# Mutating a nanobody against archaeal ribonuclease P protein component 1

Target, ribonuclease P protein component 1 from Archaea (possibly a single domain): MTADILRHELIGLEIEVVTSPNSSLVGIKGKIIDETRNTLRIQGRGKVLTIMKNAIVFRASIGGRIVEIDGSSIMGRPEDRIKK

Starting nanobody (VHH): QVQLVESGGGLVQAGGSLRLSCVVSGSISGKYQIGWYRQAPGKQRELVAAIYSDGDTDYVDSVKGRFTISKDNAKKTVYLQMNSLKPEDTADYFCNLEILDDDAPDVWGQGTQVTVSS

Here is the predicted structure of the unmutated complex.
């Protein structure tokens, strides 16, 4: 795993929300199936949830490592994130 | 059965304010998110503000500082106070209920139009 996790494609990752100022979001888990500028769409138990990126810190497995990602660090479109 | 009815849209000059209301009929329990989405012509619907069952809120950057989402549990109403309106805020505004801890489908209102003129 390289140190530049922020350049990583997020669609397909299984994630769990581990920290949020909004307690209703903690513990949500599922697969990221879409990413917009400001939201992640997460396939959970039986439906797709739309959650603002800047509302969560989530855990994901990338390259065999468990990482925590602060959703505020991935605001913006993926292509913009890669080159910034 | 839960239903959402929006109101408060209209025509306003740039720099003006509007308050949207979303009246919730029926009962909601558990962990939920009520969000205001907007959709401009030819664009996809986008979430701009959310309020959660515990009263916490989130906003996208383009509206933070200008829009305030709030709720009144006694009136079963969620509000979106929109200040310092810009022409780019022109859209249909929709209230949405998303239950976070079960598989119930989302509930949508029919929308209310906001038009900001210069």
């Amino acid at each position: 795993m390289t140190a530049d996790i922020l350049r990583h494609e997020l669609i397909g990752l299984e994630i769990e929300v581990v920290t949020s100022p909004n307690s209703s979001l903690v513990g949500i888990k599922g697969k990221i199936i879409d990413e917009t500028r400001n939201t992640l769409r997460i396939q959970g138990r039986g439906k797709v949830l739309t959650i603002m990126k800047n509302a969560i810190v989530f855990r994901a497995s990338i390259g065999g490592r468990i990482v925590e990602i602060d959703g505020s660090s991935i605001m913006g479109r993926p292509e913009d994130r890669i080159k910034k | 059965q839960v239903q959402l009815v929006e109101s408060g849209g209209g025509l306003v000059q740039a720099g003006g304010s509007l308050r949207l209301s979303c009246v919730v009929s029926g009962s909601i329990s558990g962990k939920y998110q009520i969000g205001w989405y907007r959709q401009a012509p030819g664009k996809q619907r986008e979430l701009v503000a959310a309020i959660y069952s515990d009263g916490d809120t989130d906003y996208v950057d383009s509206v933070k500082g200008r829009f305030t989402i709030s709720k009144d549990n006694a009136k079963k109403t969620v509000y979106l106070q929109m200040n310092s309106l810009k022409p780019e805020d022109t859209a249909d505004y929709f209230c949405n209920l998303e239950i976070l801890d079960d598989d119930a489908p989302d509930v949508w209102g029919q929308g209310t139009q906001v038009t900001v003129s210069s």

The site combined helical target residues (S24, L25, N54, A55), strand residues (I28, L49, T50, M52) and loop residues, including N22 and R45 to K47. The nanobody's CDR2 lay against target N22 to L25 and M52 to A55, while CDR3 covered target S24, L25, I28 and R45 to T50. Numbering runs sequentially along each chain rather than following an antibody scheme.

All structures and binding effects here were computed, not measured. Each mutant was compared with the parent sequence, meaning the best design so far. Mutations always refer to the nanobody.

## D56->F, D58->N, L100->Y

This mutant was expected to hurt binding. It traded D58's hydrogen-bonding carboxylate at target N22 for an amide and put rings at D56, also beside N22, and L100, against target S24, L25 and I28. Without a reliable pose, the cause remained unclear.

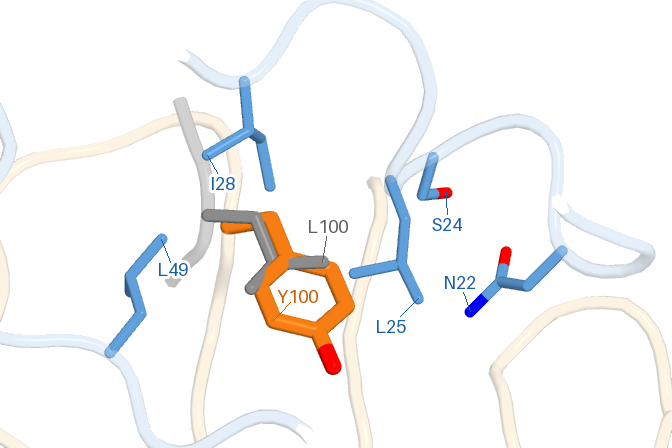
L100->Y near target S24, L25 and I28, with the old side chain gray, the new one orange and target residues blue. Throughout, dashed lines are the polar contacts of just the one model drawn; the description keeps to bonds found in a majority of the models.

## K31->F, E98->A, D103->A

These changes were expected to hurt badly. K31 in CDR1 had touched target S24, and D103 target G46. Alanine could not reproduce E98's side-chain hydrogen bond to the target's T50 backbone, a possible cost, though the new pose was uncertain.

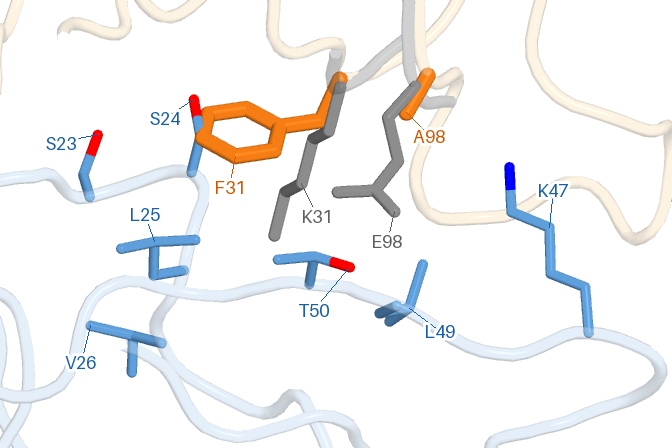
K31->F and E98->A near target S24, L49 and T50, overlaid on the earlier pose.

## K31->W, Y52->L, T57->L

A large loss of binding was expected. Y52's ring had rested against target N22 and L25, while T57 only grazed N22. Removing that ring and adding bulk beside target S24 may have spoiled the fit, but no dependable pose emerged.

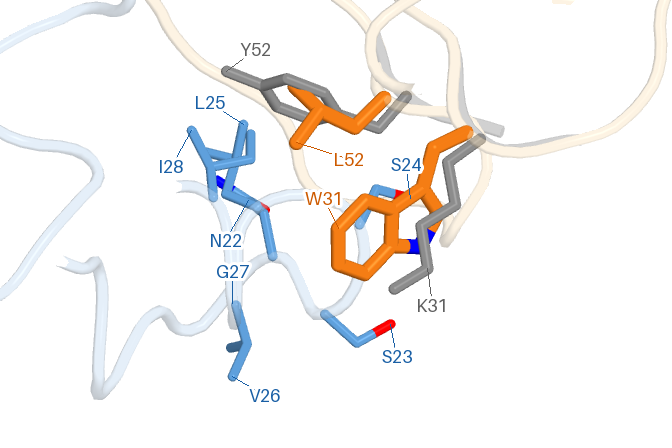
K31->W and Y52->L near target N22, S24 and L25, overlaid on the earlier pose.

## Y52->F, D54->Y, D106->Q

Here the mutations were expected to hurt. Y52 lost its hydroxyl, and two acids disappeared: D54, hydrogen-bonded to target S23, and D106, salt-bridged to target K47. Those polar losses might have mattered, although the mutant could not be placed reliably.

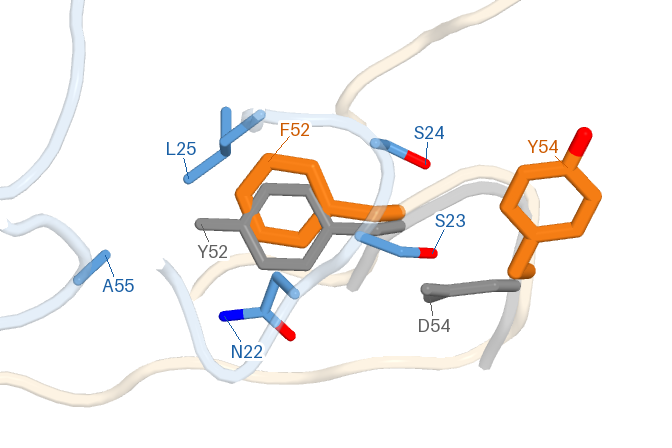
Y52->F and D54->Y near target N22, S23 and L25.

## D58->N, E98->M, L100->Y

This combination was expected to help greatly, and it became the parent sequence. N58 stayed against target M52 and A55 but hydrogen-bonded to target N54 instead of N22. M98 gave up the bond to the target's T50 backbone and packed against L49 and T50. Y100 kept leucine's contacts, and nanobody D102 gained a salt bridge to target K47.

The first mutant had also carried N58 and Y100, but with F56 and E98. That comparison suggested that methionine suited the nonpolar target L49 better than a charged glutamate, without isolating its effect.

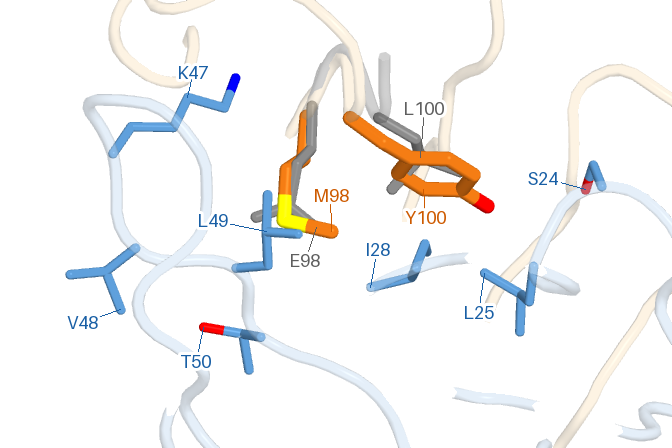
L100->Y and E98->M near target L25, I28, L49 and T50.

## Y52->H, M98->E, D103->F

The prediction was that these would hurt severely. Charge returned beside target L49, a smaller polar ring replaced Y52 at target L25, and a bulky one replaced D103 at target G46. The pose was too doubtful to show which mattered.

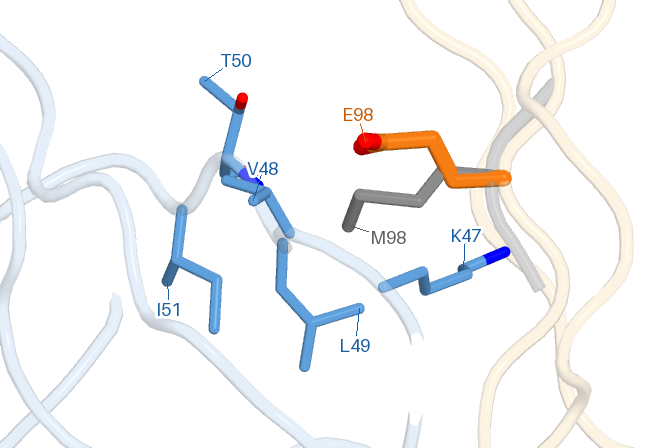
M98->E near target L49 and T50, overlaid on the earlier pose.

## D56->Y, Y59->R, D106->Y

Binding was expected to suffer heavily. D56 had touched target N22, and Y59's backbone had bonded to target N54. Tyrosine could not keep D106's salt bridge to target K47, a plausible penalty, though the new contacts were unresolved.

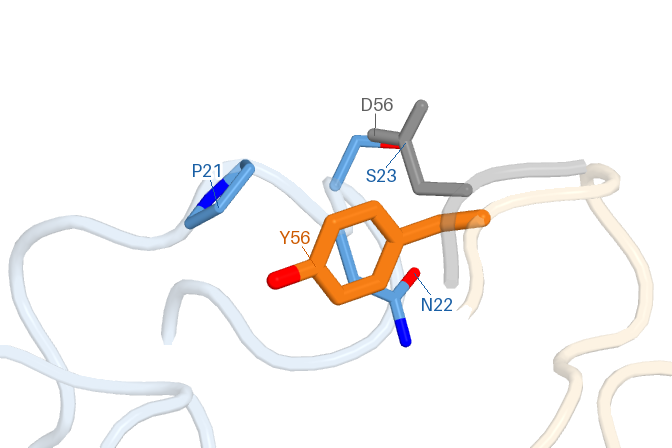
D56->Y near target P21, N22 and S23.

## Y52->W, T57->L, Y59->F

These CDR2 mutations were expected to hurt substantially. Tryptophan may have been awkward in Y52's place against target N22 and L25. T57 had made little contact and Y59 bonded through its backbone, so without a trustworthy pose the contacts explained little.

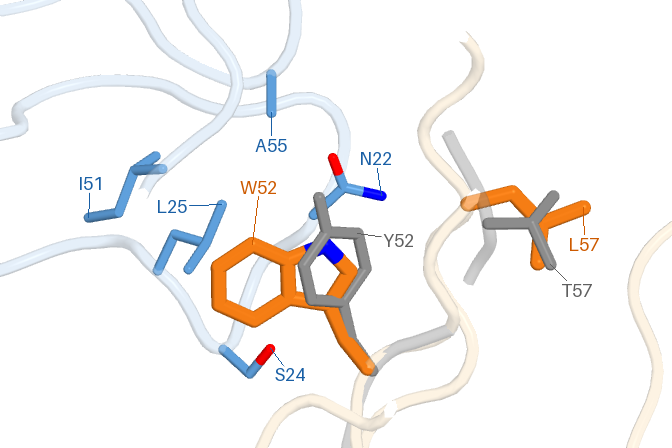
Y52->W and T57->L near target N22, L25 and A55, overlaid on the earlier pose.

## S53->F, D54->L, Y100->N

Much weaker binding was predicted. S53 had only brushed target S24, but leucine could not form D54's side-chain bonds to target S23. Asparagine also offered less surface than Y100 to target L25 and I28. The pose remained uncertain.

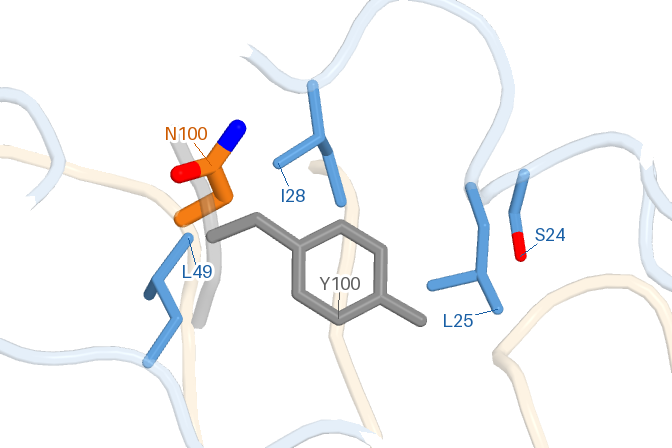
Y100->N near target S24, L25 and I28, overlaid on the earlier pose.

## D54->G, D56->E, M98->R

This set was expected to hurt sharply, and gave no convincing pose. It lengthened the acid at target N22, removed the side chain bonding to target S23, and put a positive charge by target L49, perhaps too near target K47.

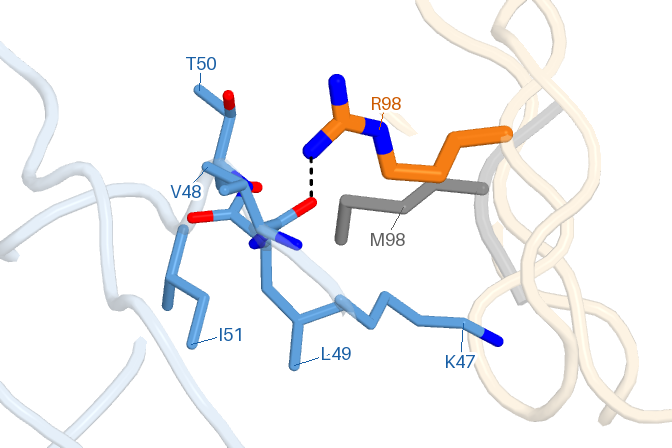
M98->R near target K47, L49 and T50.

## Y52->M, I99->L, D102->H

A steep drop in binding was expected. The mutant lacked Y52's ring at target L25 and D102's acid at target K47, and it reshaped I99, whose backbone had bonded to K47. An unreliable pose left their contributions unknown.

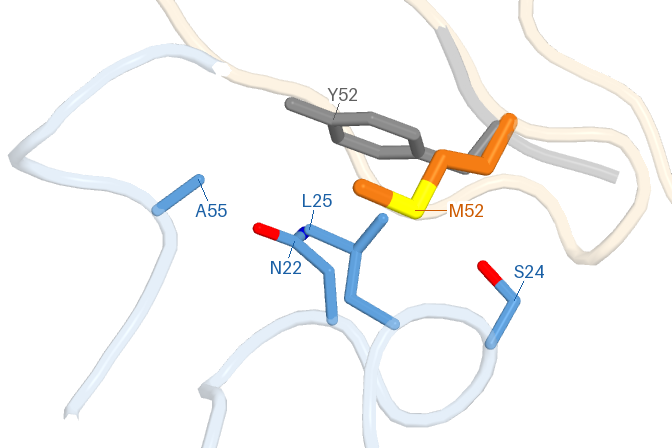
Y52->M near target N22 and L25, overlaid on the earlier pose.

## Y52->L, D56->Y, Y59->F

Together these were expected to hurt considerably. Two altered the packing around target N22, and the third removed Y59's hydroxyl. Each had already appeared in a poorer mutant, but no credible pose singled out a cause.

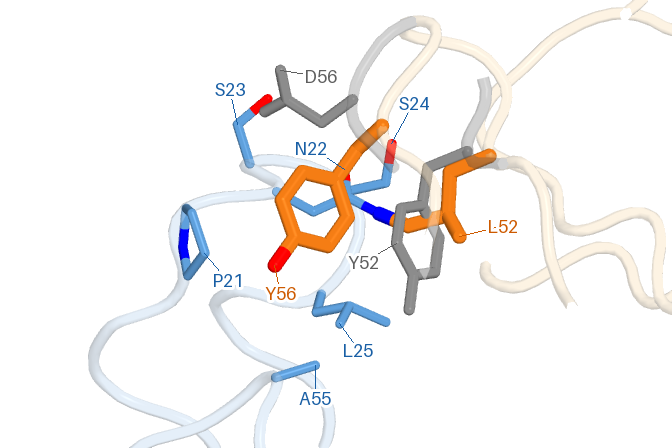
Y52->L and D56->Y near target P21, N22 and L25.

## D54->Q, D56->F, D103->E

This trio was expected to help, and it was carried forward as the parent sequence. Q54 hydrogen-bonded to target S24 instead of S23. F56 kept the contact with target N22 and reached P21, whose nonpolar ring plausibly suited an aromatic neighbor. E103 stayed against target G46.

Nanobody Y100 gained a hydrogen bond to target S24 and packing against L49, while D102 lost its salt bridge to target K47. F56 had also been in the first, poorer mutant, so its value may have depended on the accompanying residues.

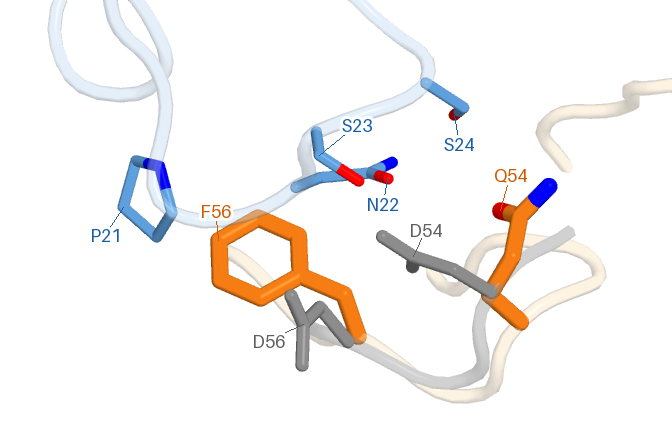
D54->Q and D56->F near target P21, N22, S23 and S24.

## Y59->Q, M98->L, E103->W

These substitutions were expected to hurt markedly. Branched leucine may have fitted target L49 and T50 less well than flexible methionine. However, the residues facing target N54 and G46 changed too, and the mutant's placement was unresolved.

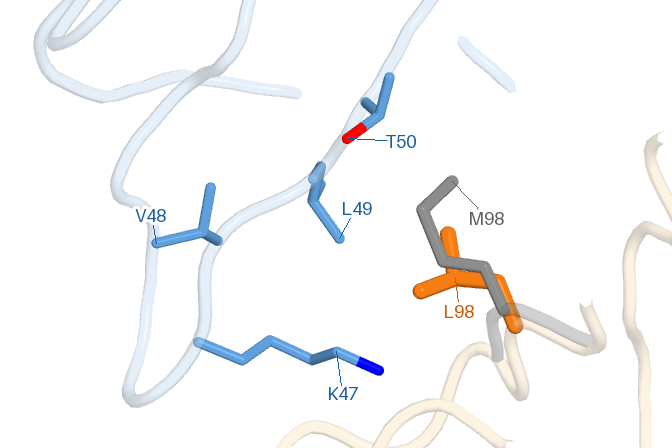
M98->L near target L49 and T50, overlaid on the earlier pose.

## Y52->F, Q54->T, N58->V

Predicted binding fell a long way. Threonine may have been too short for Q54's bond to target S24. The other changes removed polar groups beside target L25, M52 and A55, with no firm pose to show the consequences.

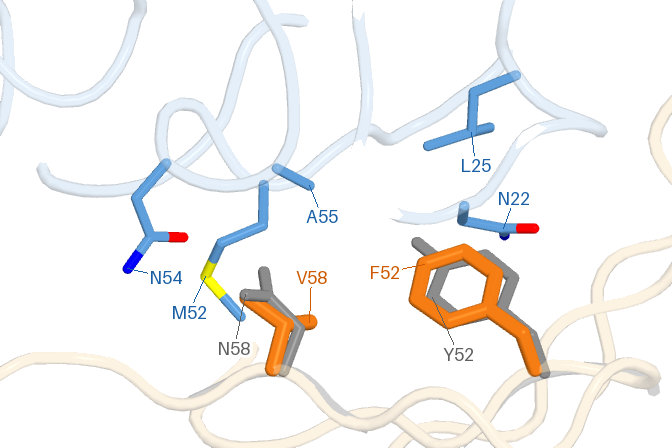
N58->V and Y52->F near target L25, M52 and A55.

## K31->R, Y59->N, D102->P

This mutant was expected to hurt a great deal. Arginine preserved the charge beside target S24, Y59 had bonded through its backbone, and D102 hardly reached target K47. Proline might have distorted CDR3, but the contacts and uncertain pose gave no explanation.

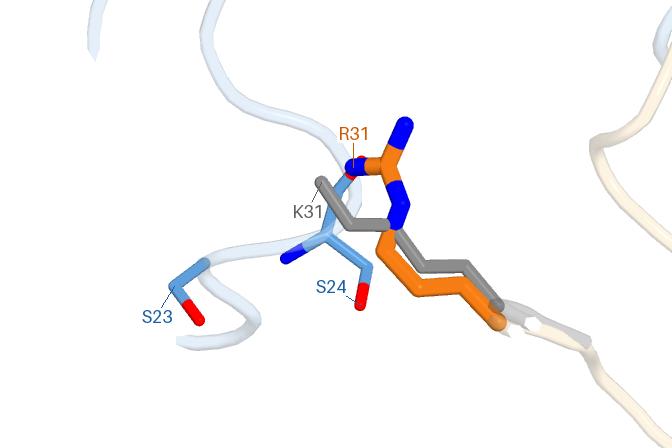
K31->R near target S23 and S24.

## Y100->V, D102->N, A104->P

These CDR3 changes were expected to hurt strongly. V100 still touched target L25 and I28 but lost tyrosine's contacts with S24 and L49, and nanobody E103 left target G46. N102 remained marginal, and P104 kept the backbone bond to target K47. Reduced coverage at position 100 was therefore a likely contributor.

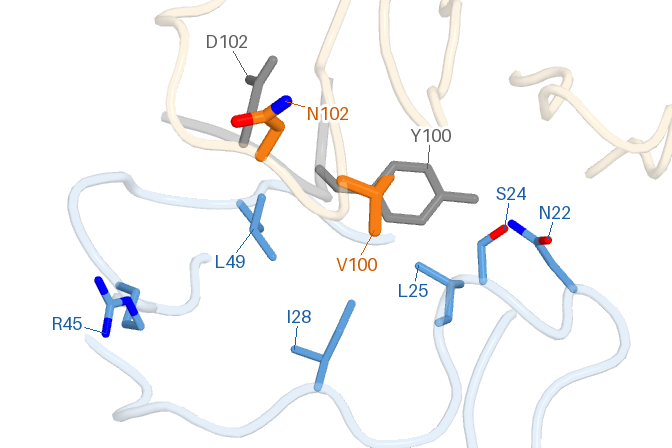
Y100->V and D102->N near target S24, L25, I28 and R45.

## K31->S, F56->R, M98->E

The expected effect was to hurt binding greatly. S31 gained a hydrogen bond to target S24 and E98 regained one to the target's T50 backbone, but R56 only skimmed target P21. Nanobody Y52 left target L25, V60 reached target M75, and Y100 lost target I28 while shifting its bond from S24 to N22. The new contacts apparently could not offset the lost packing.

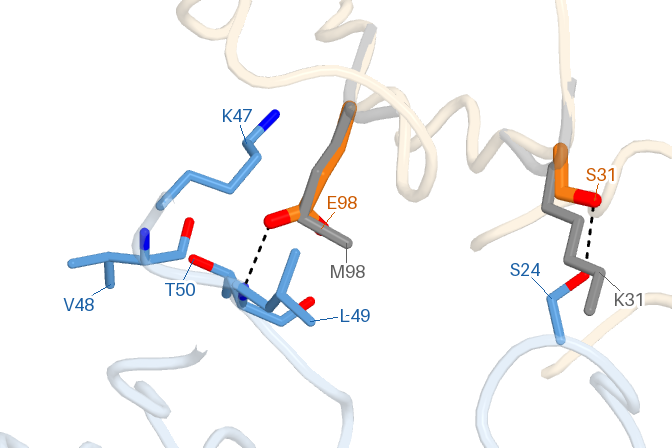
M98->E and K31->S near target S24, L49 and T50.

## Q54->T, N58->I, Y100->L

A major loss was predicted, with no reliable pose. The mutant shortened Q54 and removed Y100's hydroxyl, putting both bonds to target S24 at risk. It also introduced a branched side chain beside target M52 and A55.

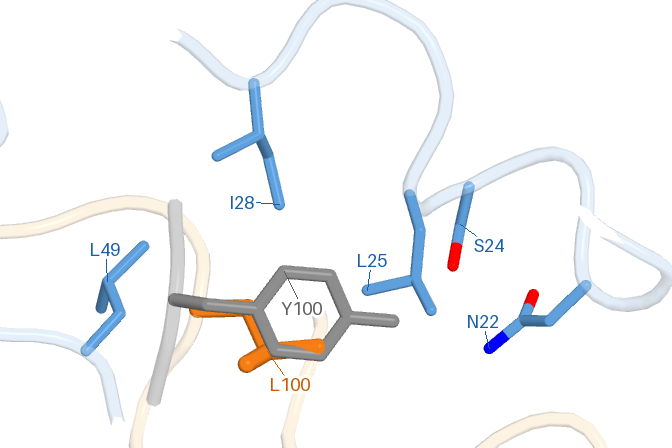
Y100->L near target S24, L25, I28 and L49, overlaid on the earlier pose.

## The resulting nanobody

The best design carried D54->Q, D56->F, D58->N, E98->M, L100->Y and D103->E. It had a confidently modelled interface and was expected to bind far better than the start.

Final sequence: QVQLVESGGGLVQAGGSLRLSCVVSGSISGKYQIGWYRQAPGKQRELVAAIYSQGFTNYVDSVKGRFTISKDNAKKTVYLQMNSLKPEDTADYFCNLMIYDDEAPDVWGQGTQVTVSS

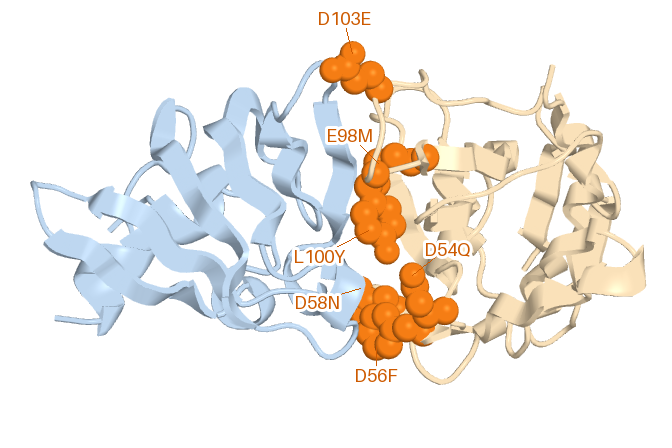
The whole final complex, with the target pale blue, the nanobody pale orange and side chains differing from the start as orange spheres.

## What the target wanted from a binder

The predictions favored broad packing with a few well-placed polar groups, though mutations were only tested in combination. In CDR3, they favored a large, hydrogen-bonding aromatic at 100, spanning target S24, L25, I28 and L49, and flexible, uncharged methionine at 98 against target L49 and T50. Target K47 was held by the backbones of nanobody I99 and A104 and by an acid at 106.

In CDR2, the favored set was tyrosine at 52 on target L25, a long amide at 54 reaching target S24, phenylalanine at 56 on target P21 and N22, and a small amide at 58 against target M52 and A55. Framework L47 and V60 completed the packing around target M52.

The predictions argued against charge at 98, smaller side chains at 100, losing the acid at 106, and trading packing for extra hydrogen bonds. Every mutant altering nanobody K31, Y52 or Y59 also fared worse, so these were best left alone.